# An antibody Fv against a guanylate kinase-like domain, edit by edit

A helical leucine stands out in this site on the target, a guanylate kinase-like domain-containing protein from unclassified Candidatus Gracilibacteria. Loops from both chains of the starting antibody Fv meet over it, and the site extends to aromatic strands and charged patches.

Target sequence: MKKGYVFFICGITGAGKGTLIKGLLKQNIKDLEFVLSCKTREPRNGEIIGKDYIKLSFEEFQKGINSQEFLEYNFVHNQDYYGTRKTDIIENGIEKGKILLKEIDILIVPTLRKAMKGYENNYSIIFLDLPIETIKERMASRGDDTGGEDYKNRVNSASKEKELLHLVDFVIDATKPQAQVLKETKDIIMNKIEI

Starting Fv: VH: EVQLVESGGGLVQPKGSLKLSCAASGFTFSKSVMNWVRQAPGKGLEWVARIMSKDYDYATYYADSVKDRFTISRDDSQSMLYLQMNNLKTEDTAMYYCVRQYSSDDEESPLFILDYWGQGTLVTVSA VL: DIQMTQSTSSLSASLGDRVTISCRASQDIANNLNWYQQKPDGTVKVLIYYAYLLQSGVPSRFSGSGSGTDYSLTISNLEQEDIATYFCQQYFTFTWTFGGGTKLEIK

Predicted structure:
């Protein structure tokens, strides 16, 4: 039985991860499925539990941590837990021949690679990149105070994320038109699944 | 330039009360999560309390050692952080630091940093 | 609460040495851990965040490693300015805790 494949999508804030994922799901790629994150936070306006994400209580999430149910997880904004269930990726995904998309943060990539031991040939990590100069230009053009601390922190955070690019499998230049970004990403996916 | 200036420390008797203040400047205070961290003389660092920004409905969190005795609050219009300390104990003797928290704008980011610390204000609880 | 243990409270080393400071969490904290330096004058700054990321302006001789419950701060080529107390700190829950600190001195 042919095992499945997972495409983990990460990227610089504002690089268009959400738009790319939505576009890929509309491309009629064979059996491509999006994997929902588990989150403890309340839904935002327009979000639907069970469609946009899987809502867990803090107690449910903690039980999942203690039972090692998550492939990766984090405590974000000192407010909520976010995570990816192992069963959604492995047992009900790769092991059943599915082709999956999952959104992640680049910071969890070292943890993810450890958790995916034994499946090294069944996933790729794709990073949507923006040059630092593009981030600076966008902030300056909106009138942000380029001498302010918020500006410095954002540029610094982006620089640190870019130091992690050597940990990913593919880097996509997100300054290109959205249609070209979509095409390049679709090409990567098609190359991996046509074996 | 980020600046955090604590005030309001001093000598107080056990079971007394004291209110600490922290004047903040050089950043958008209303969007920042703020903390108090303390250090007893000759001891290590101990986190005391946190107050979230308006976007998180000003949620507050406390270390067990101060819960129900201390109240953290803020005034965004004046860029001020406060710590009301009641029923003080000798164990509360410490240097109290006002501390800014960095958090990413990215919903998915696990980044958290206590990135700017004030000079501290000394509280001494002694009979 | 998650307890953070730095088993070594004081450490002496020579200039140029490689020094490793350990920190253990009472449960898996998923790299939600920072390292802070407190200079003798009381000044505190972050060195390492998210277990392994170097803060801007911190010399590259500092590095962080570890995962799960066991974490380390390494200082290569120890310099005089590195005399300080080093604290690990978890932020995996709503309530945060610091390790007890490791005071680093030059022999």

All structures here are computed, and each edit's effect is inferred from prediction rather than measured. Numbering is sequential along each chain, with no antibody scheme, and makes that leucine L107. Each candidate is compared with the baseline, the best design so far.

## CDR-L3 and the light-chain framework

Light-chain F94Q is predicted to be neutral. The CDR-L3 phenylalanine lies against target F58, F75 and Q79. Glutamine keeps F75, gives up F58 and hydrogen-bonds to the Q79 backbone, apparently an even trade. The baseline stays.

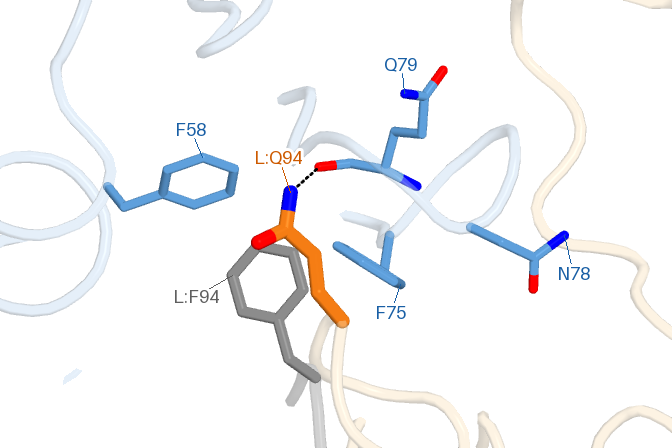
Light-chain F94Q near target F58, F75, N78 and Q79, with the old side chain gray, the new one orange and target residues blue. Only one of the repeated predictions is pictured each time, with dashes for its possible hydrogen bonds; the text goes by what most predictions agree on, which may be fewer bonds.

Light-chain Y49Q is predicted to strengthen binding. The framework tyrosine only grazes target K160, whereas glutamine packs against it and forms a hydrogen bond. A flexible amide is a good acceptor for lysine, which may explain the gain. This becomes the baseline.

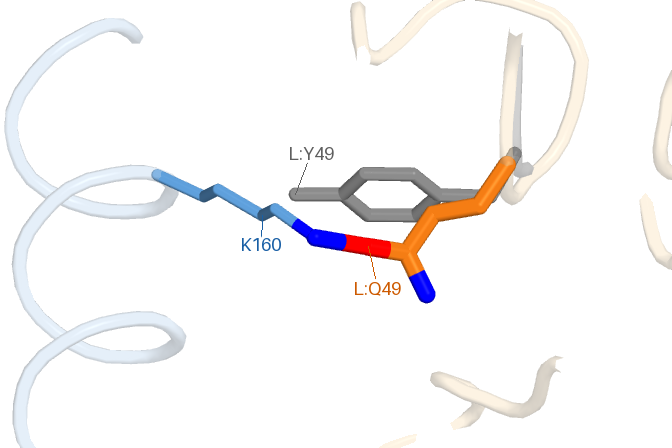
Light-chain Y49Q beside target K160.

## CDR-H3 and the neighboring light-chain loops

With heavy-chain Y102W and light-chain A30N/F94Y, predicted binding is unchanged. In CDR-H3, tryptophan trades hydrogen bonds to target S157 and the N153 backbone for broader packing on D150, N153 and R154. The CDR-L1 asparagine adds a bond to the backbone of target Y73, while the new tyrosine retains only target F58. Gains and losses may cancel, and the edits are dropped.

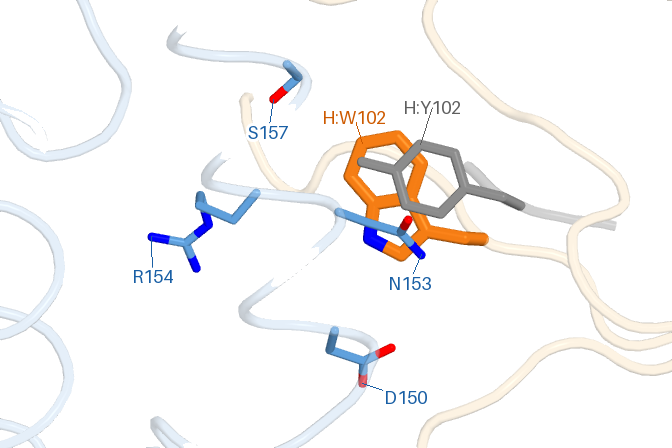
Heavy-chain Y102W with target D150, N153, R154 and S157.

Heavy-chain Y102M/S109D plus light-chain Y91I is predicted to destabilize the complex severely. No reliable binding arrangement emerges, so there are no new contacts to read. Methionine cannot repeat the tyrosine's side-chain hydrogen bonding, aspartate brings negative charge near target D105, and isoleucine replaces a CDR-L3 ring that brushes target F75 and N78. Any of these could contribute, and none is kept.

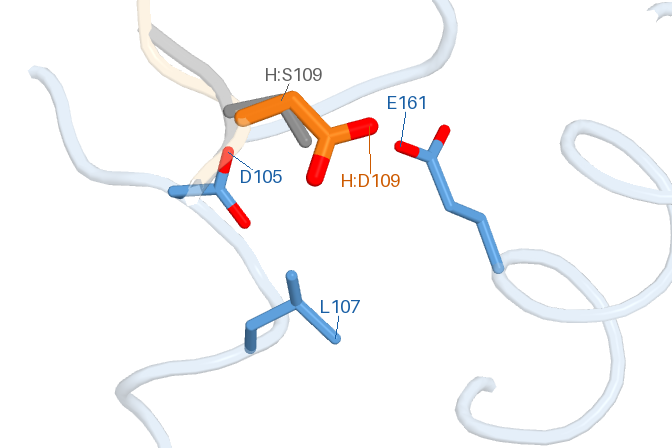
Heavy-chain S109D near target D105, L107 and E161.

## CDR-L2 and the heavy-chain rim

Predicted binding is far weaker with light-chain Y52K. This CDR-L2 tyrosine hydrogen-bonds to the backbone of target L107 and rests on target P110 and L164. With lysine, the Fv cannot be placed with confidence. The patch probably needs a broad ring carrying a well-placed hydroxyl, and the tyrosine stays.

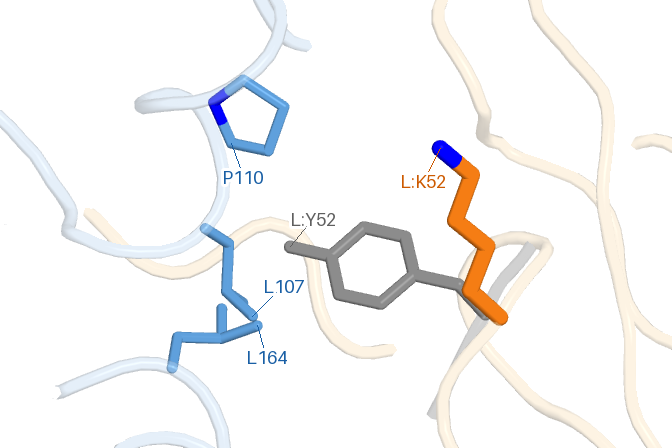
Light-chain Y52K facing target L107, P110 and L164.

Heavy-chain F27H/S104H with light-chain F94H leaves predicted binding about the same. CDR-H1 position 27 goes from brushing target E149 to no stable contact. Heavy-chain H104 preserves the backbone bond to target H77 and adds packing on target R154. Light-chain H94 holds target F58 and F75 and bonds to the Q79 backbone. The added contacts bring no net benefit, so the baseline stands.

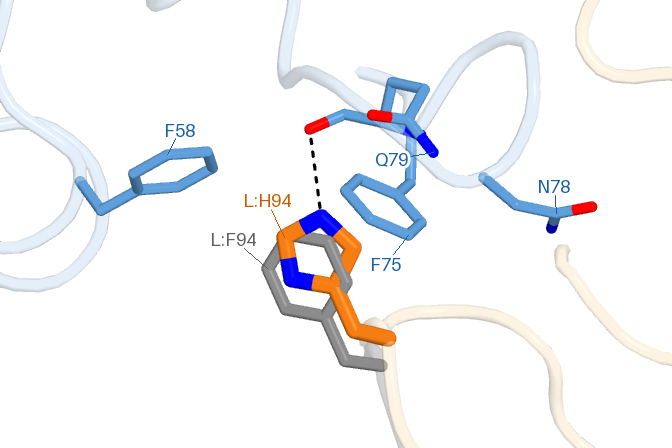
Light-chain F94H with target F58, F75, N78 and Q79.

Heavy-chain K31S is predicted to be neutral. Serine gives up the CDR-H1 lysine's salt bridge to target D150 and makes no lasting contact of its own. The ion pair may be worth little because water competes for both charges. Lysine remains.

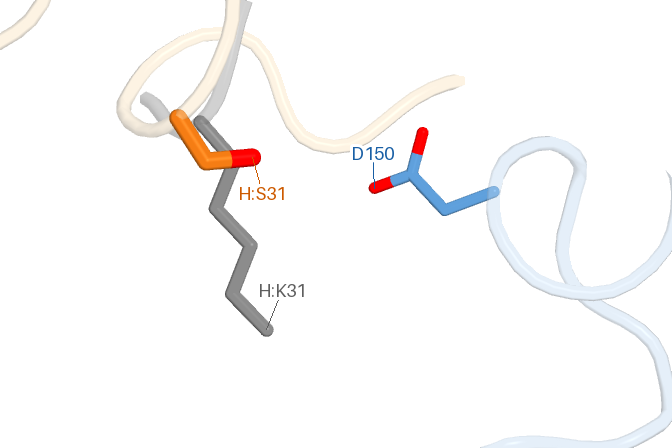
Heavy-chain K31S near target D150.

Heavy-chain M52N with light-chain Y52D is predicted to be strongly deleterious. The CDR-H2 methionine's packing on target Q79 disappears, as does the tyrosine's hold on target L107, P110 and L164. Neither replacement finds a stable partner. Given the lysine result, losing the tyrosine is the likelier cause, though this pair does not isolate it. Both edits are discarded.

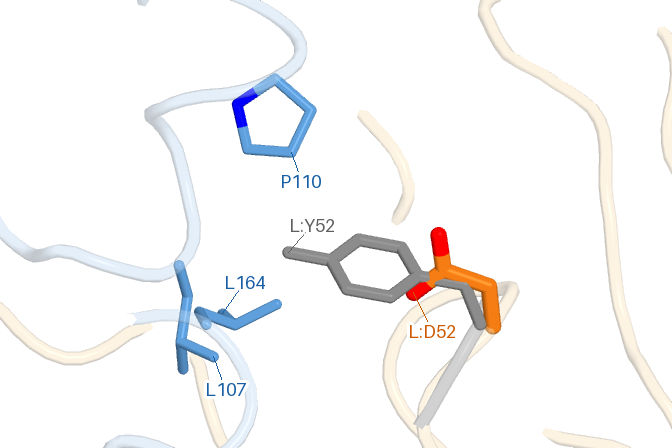
Light-chain Y52D facing target L107, P110 and L164.

Light-chain L53Y is predicted to weaken binding. Leucine nestles against target L107 and L164, but tyrosine lies on target K160 instead, and neighboring light-chain Y52 loses its packing on target P110. The larger ring seems a poor fit between the target's leucines, and the baseline is retained.

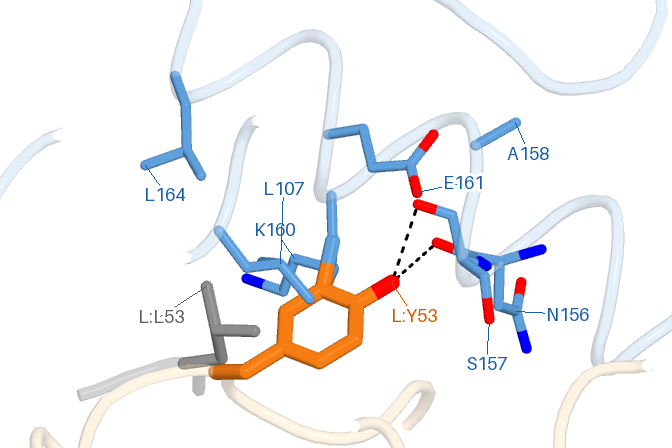
Light-chain L53Y among target L107, N156, S157, A158, K160, E161 and L164.

Predicted binding is unchanged by heavy-chain G26L. The CDR-H1 glycine hardly reaches target E149, and leucine makes no persistent contact, so the added hydrophobic surface presumably has nothing to cover. It is not carried forward.

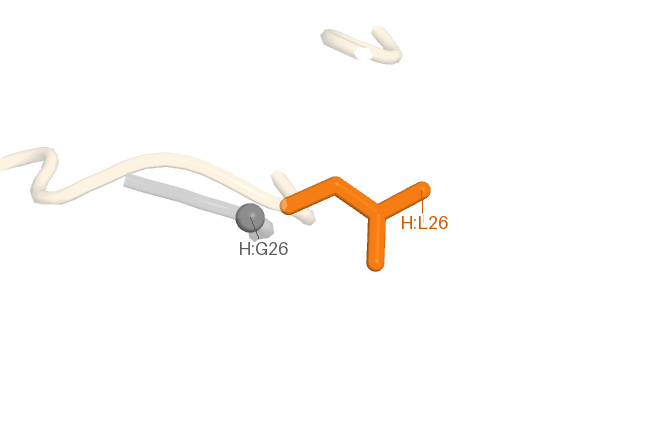
Heavy-chain G26L, with no target residue close enough to draw.

## The acidic stretch of CDR-H3 and its flanks

Heavy-chain Y102W/D106S is predicted to stabilize the complex. The aspartate sits near two target acids, D105 and E161. Serine keeps its bonds to target T13 and H77 and now hydrogen-bonds to E161, replacing a likely repulsion with an attraction. Tryptophan packs on target N153 and N156, giving up the tyrosine's hydrogen bonds. Charge relief is a plausible explanation, but neither edit is tested alone. Both enter the baseline.

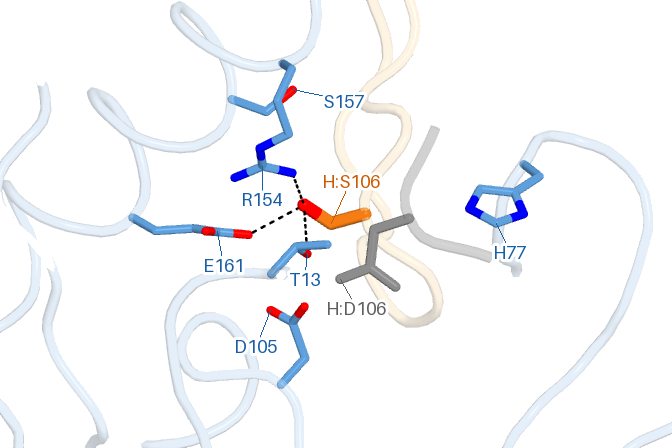
Heavy-chain D106S with target T13, H77, D105, R154, S157 and E161.

With heavy-chain R50K and light-chain L53I, predicted binding is reduced. The CDR-H2 lysine bonds to target N78, which arginine only skims, while heavy-chain S103 loses its bond to that residue. Isoleucine keeps target L107 and L164 and adds K160. These contacts do not clearly explain the decline, and the pair is dropped.

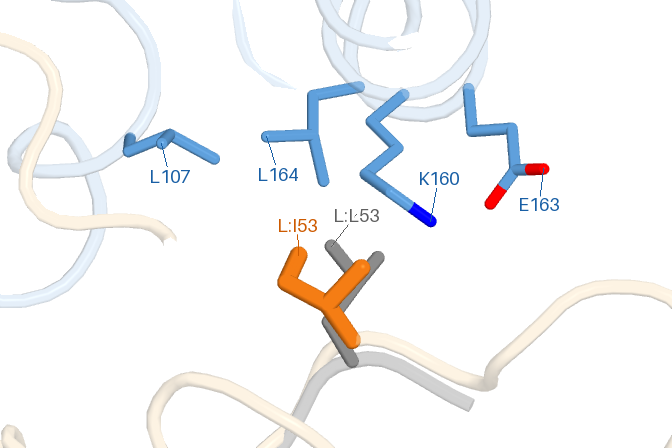
Light-chain L53I against target L107, K160, E163 and L164.

Predicted binding is stronger with heavy-chain E108S and light-chain F94Q/W96S. Serine at heavy-chain 108 still packs on target Y82, removes a negative charge beside target E103 and hydrogen-bonds to target D105. The glutamine again touches target F75 and bonds to the Q79 backbone. In CDR-L3, W96S gives up packing on target N78, and heavy-chain R50 gains a bond to that asparagine.

Since light-chain F94Q alone is predicted to be neutral on the starting design, the serines are the likelier contributors, but their effects cannot be separated. All three edits join the baseline.

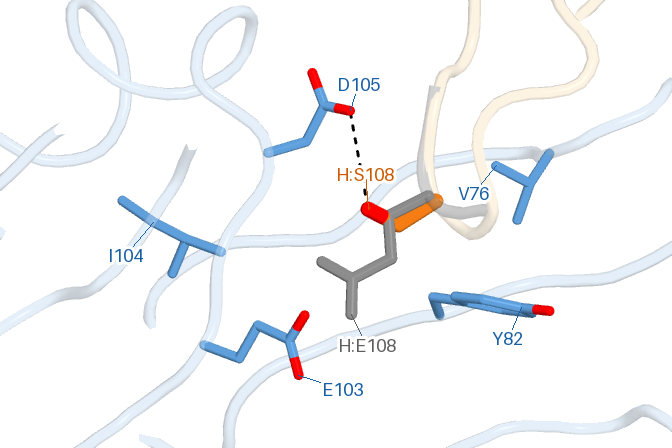
Heavy-chain E108S with target V76, Y82, E103, I104 and D105.

Heavy-chain D105E is predicted to be deleterious. The aspartate packs on target N153 and R154, forms a salt bridge with R154 and bonds to N153 through its backbone. Glutamate keeps R154 and reaches target R142, but loses N153, as does heavy-chain S103. The longer side chain may pull the loop off this helix, costing more than the new salt bridge returns. Aspartate stays.

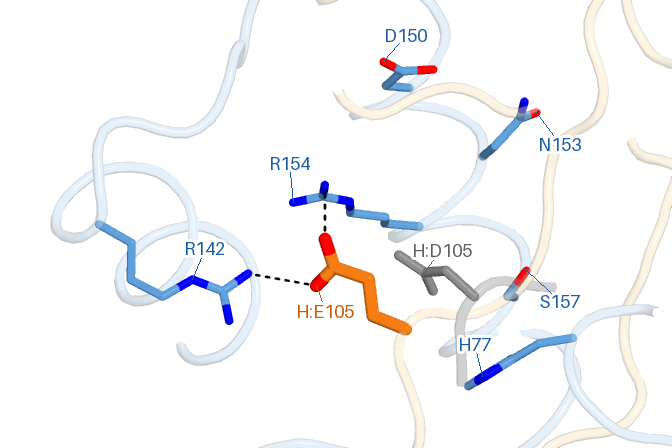
Heavy-chain D105E among target H77, R142, D150, N153, R154 and S157.

Heavy-chain S108F with light-chain N32I is predicted to weaken binding. Phenylalanine packs on target Y82, E103 and D105 but loses the serine's hydrogen bond. In CDR-L1, isoleucine trades a hydrogen bond to target N74 for packing on N74 and F75. Both edits cover polar groups without pairing them, a plausible cost, and neither is adopted.

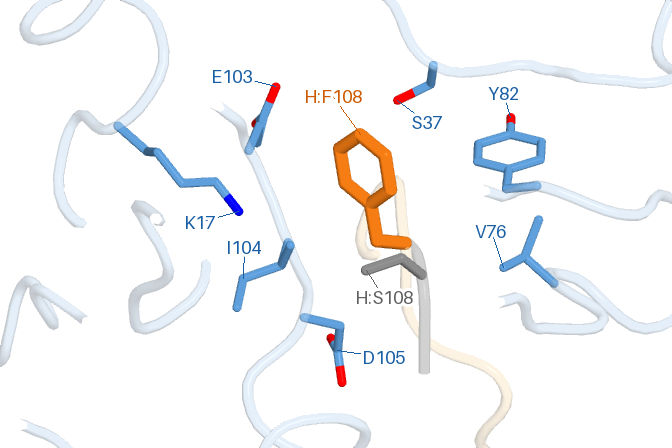
Heavy-chain S108F with target K17, S37, V76, Y82, E103, I104 and D105.

Predicted binding is much weaker with heavy-chain Y56Q/L111F and light-chain Y52H. The CDR-H2 glutamine swaps packing on target Q79 for a hydrogen bond. The CDR-H3 phenylalanine keeps target L107 but shifts from K160 to S157 and E161. Histidine loses the tyrosine's contacts with target L107 and P110. That echoes the other replacements of light-chain Y52, although the heavy-chain edits may share the blame. The baseline is unchanged.

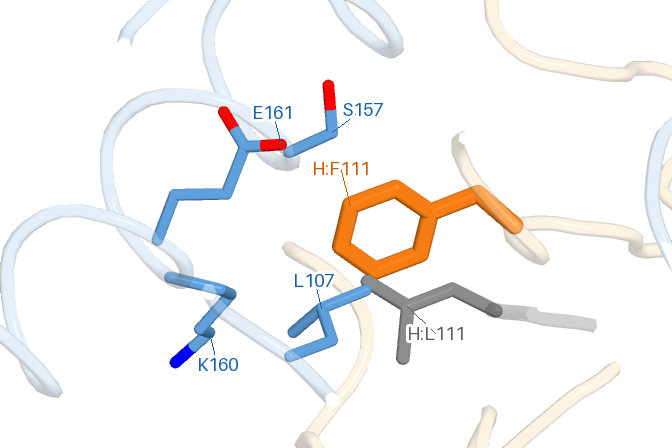
Heavy-chain L111F with target L107, S157, K160 and E161.

## The complete interface

The best design carries heavy-chain Y102W/D106S/E108S and light-chain Y49Q/F94Q/W96S. Its predicted binding is far stronger than that of the starting Fv, and its interface is modelled with confidence.

Final Fv: VH: EVQLVESGGGLVQPKGSLKLSCAASGFTFSKSVMNWVRQAPGKGLEWVARIMSKDYDYATYYADSVKDRFTISRDDSQSMLYLQMNNLKTEDTAMYYCVRQWSSDSESSPLFILDYWGQGTLVTVSA VL: DIQMTQSTSSLSASLGDRVTISCRASQDIANNLNWYQQKPDGTVKVLIQYAYLLQSGVPSRFSGSGSGTDYSLTISNLEQEDIATYFCQQYFTQTSTFGGGTKLEIK

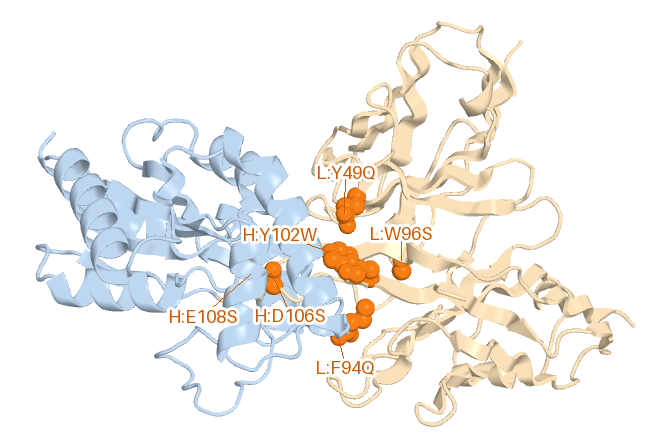
The final complex, with the target pale blue, the binder pale orange and side chains that differ from the start as orange spheres.

## What this target wants

The predictions favor close, mostly nonpolar packing around target L107, supplied by heavy-chain P110 and L111 and light-chain Y50, Y52 and L53. Keep tyrosine at light-chain 52, since every candidate replacing it is predicted to bind far more weakly. Leucine is favored at light-chain 53, and glutamine at light-chain 49 to pair with target K160.

In CDR-H3, the predictions favor matching charge locally. Heavy-chain E107 pairs with target K39, R41 and R44, though it is never varied, and heavy-chain D105 suits target R154 better than glutamate does. Near target D105, E103 and E161, the favored designs use small neutral hydrogen-bonding side chains at heavy-chain 106 and 108, alongside heavy-chain W102 on the N153 helix.

Light-chain F92, also never varied, covers the target's aromatic strands, while light-chain 94 and heavy-chain 26 and 31 appear tolerant. The predictions argue against extra bulk at light-chain 53 and, less directly, against acids beside the target's acids or hydrophobic groups in place of hydrogen-bond partners.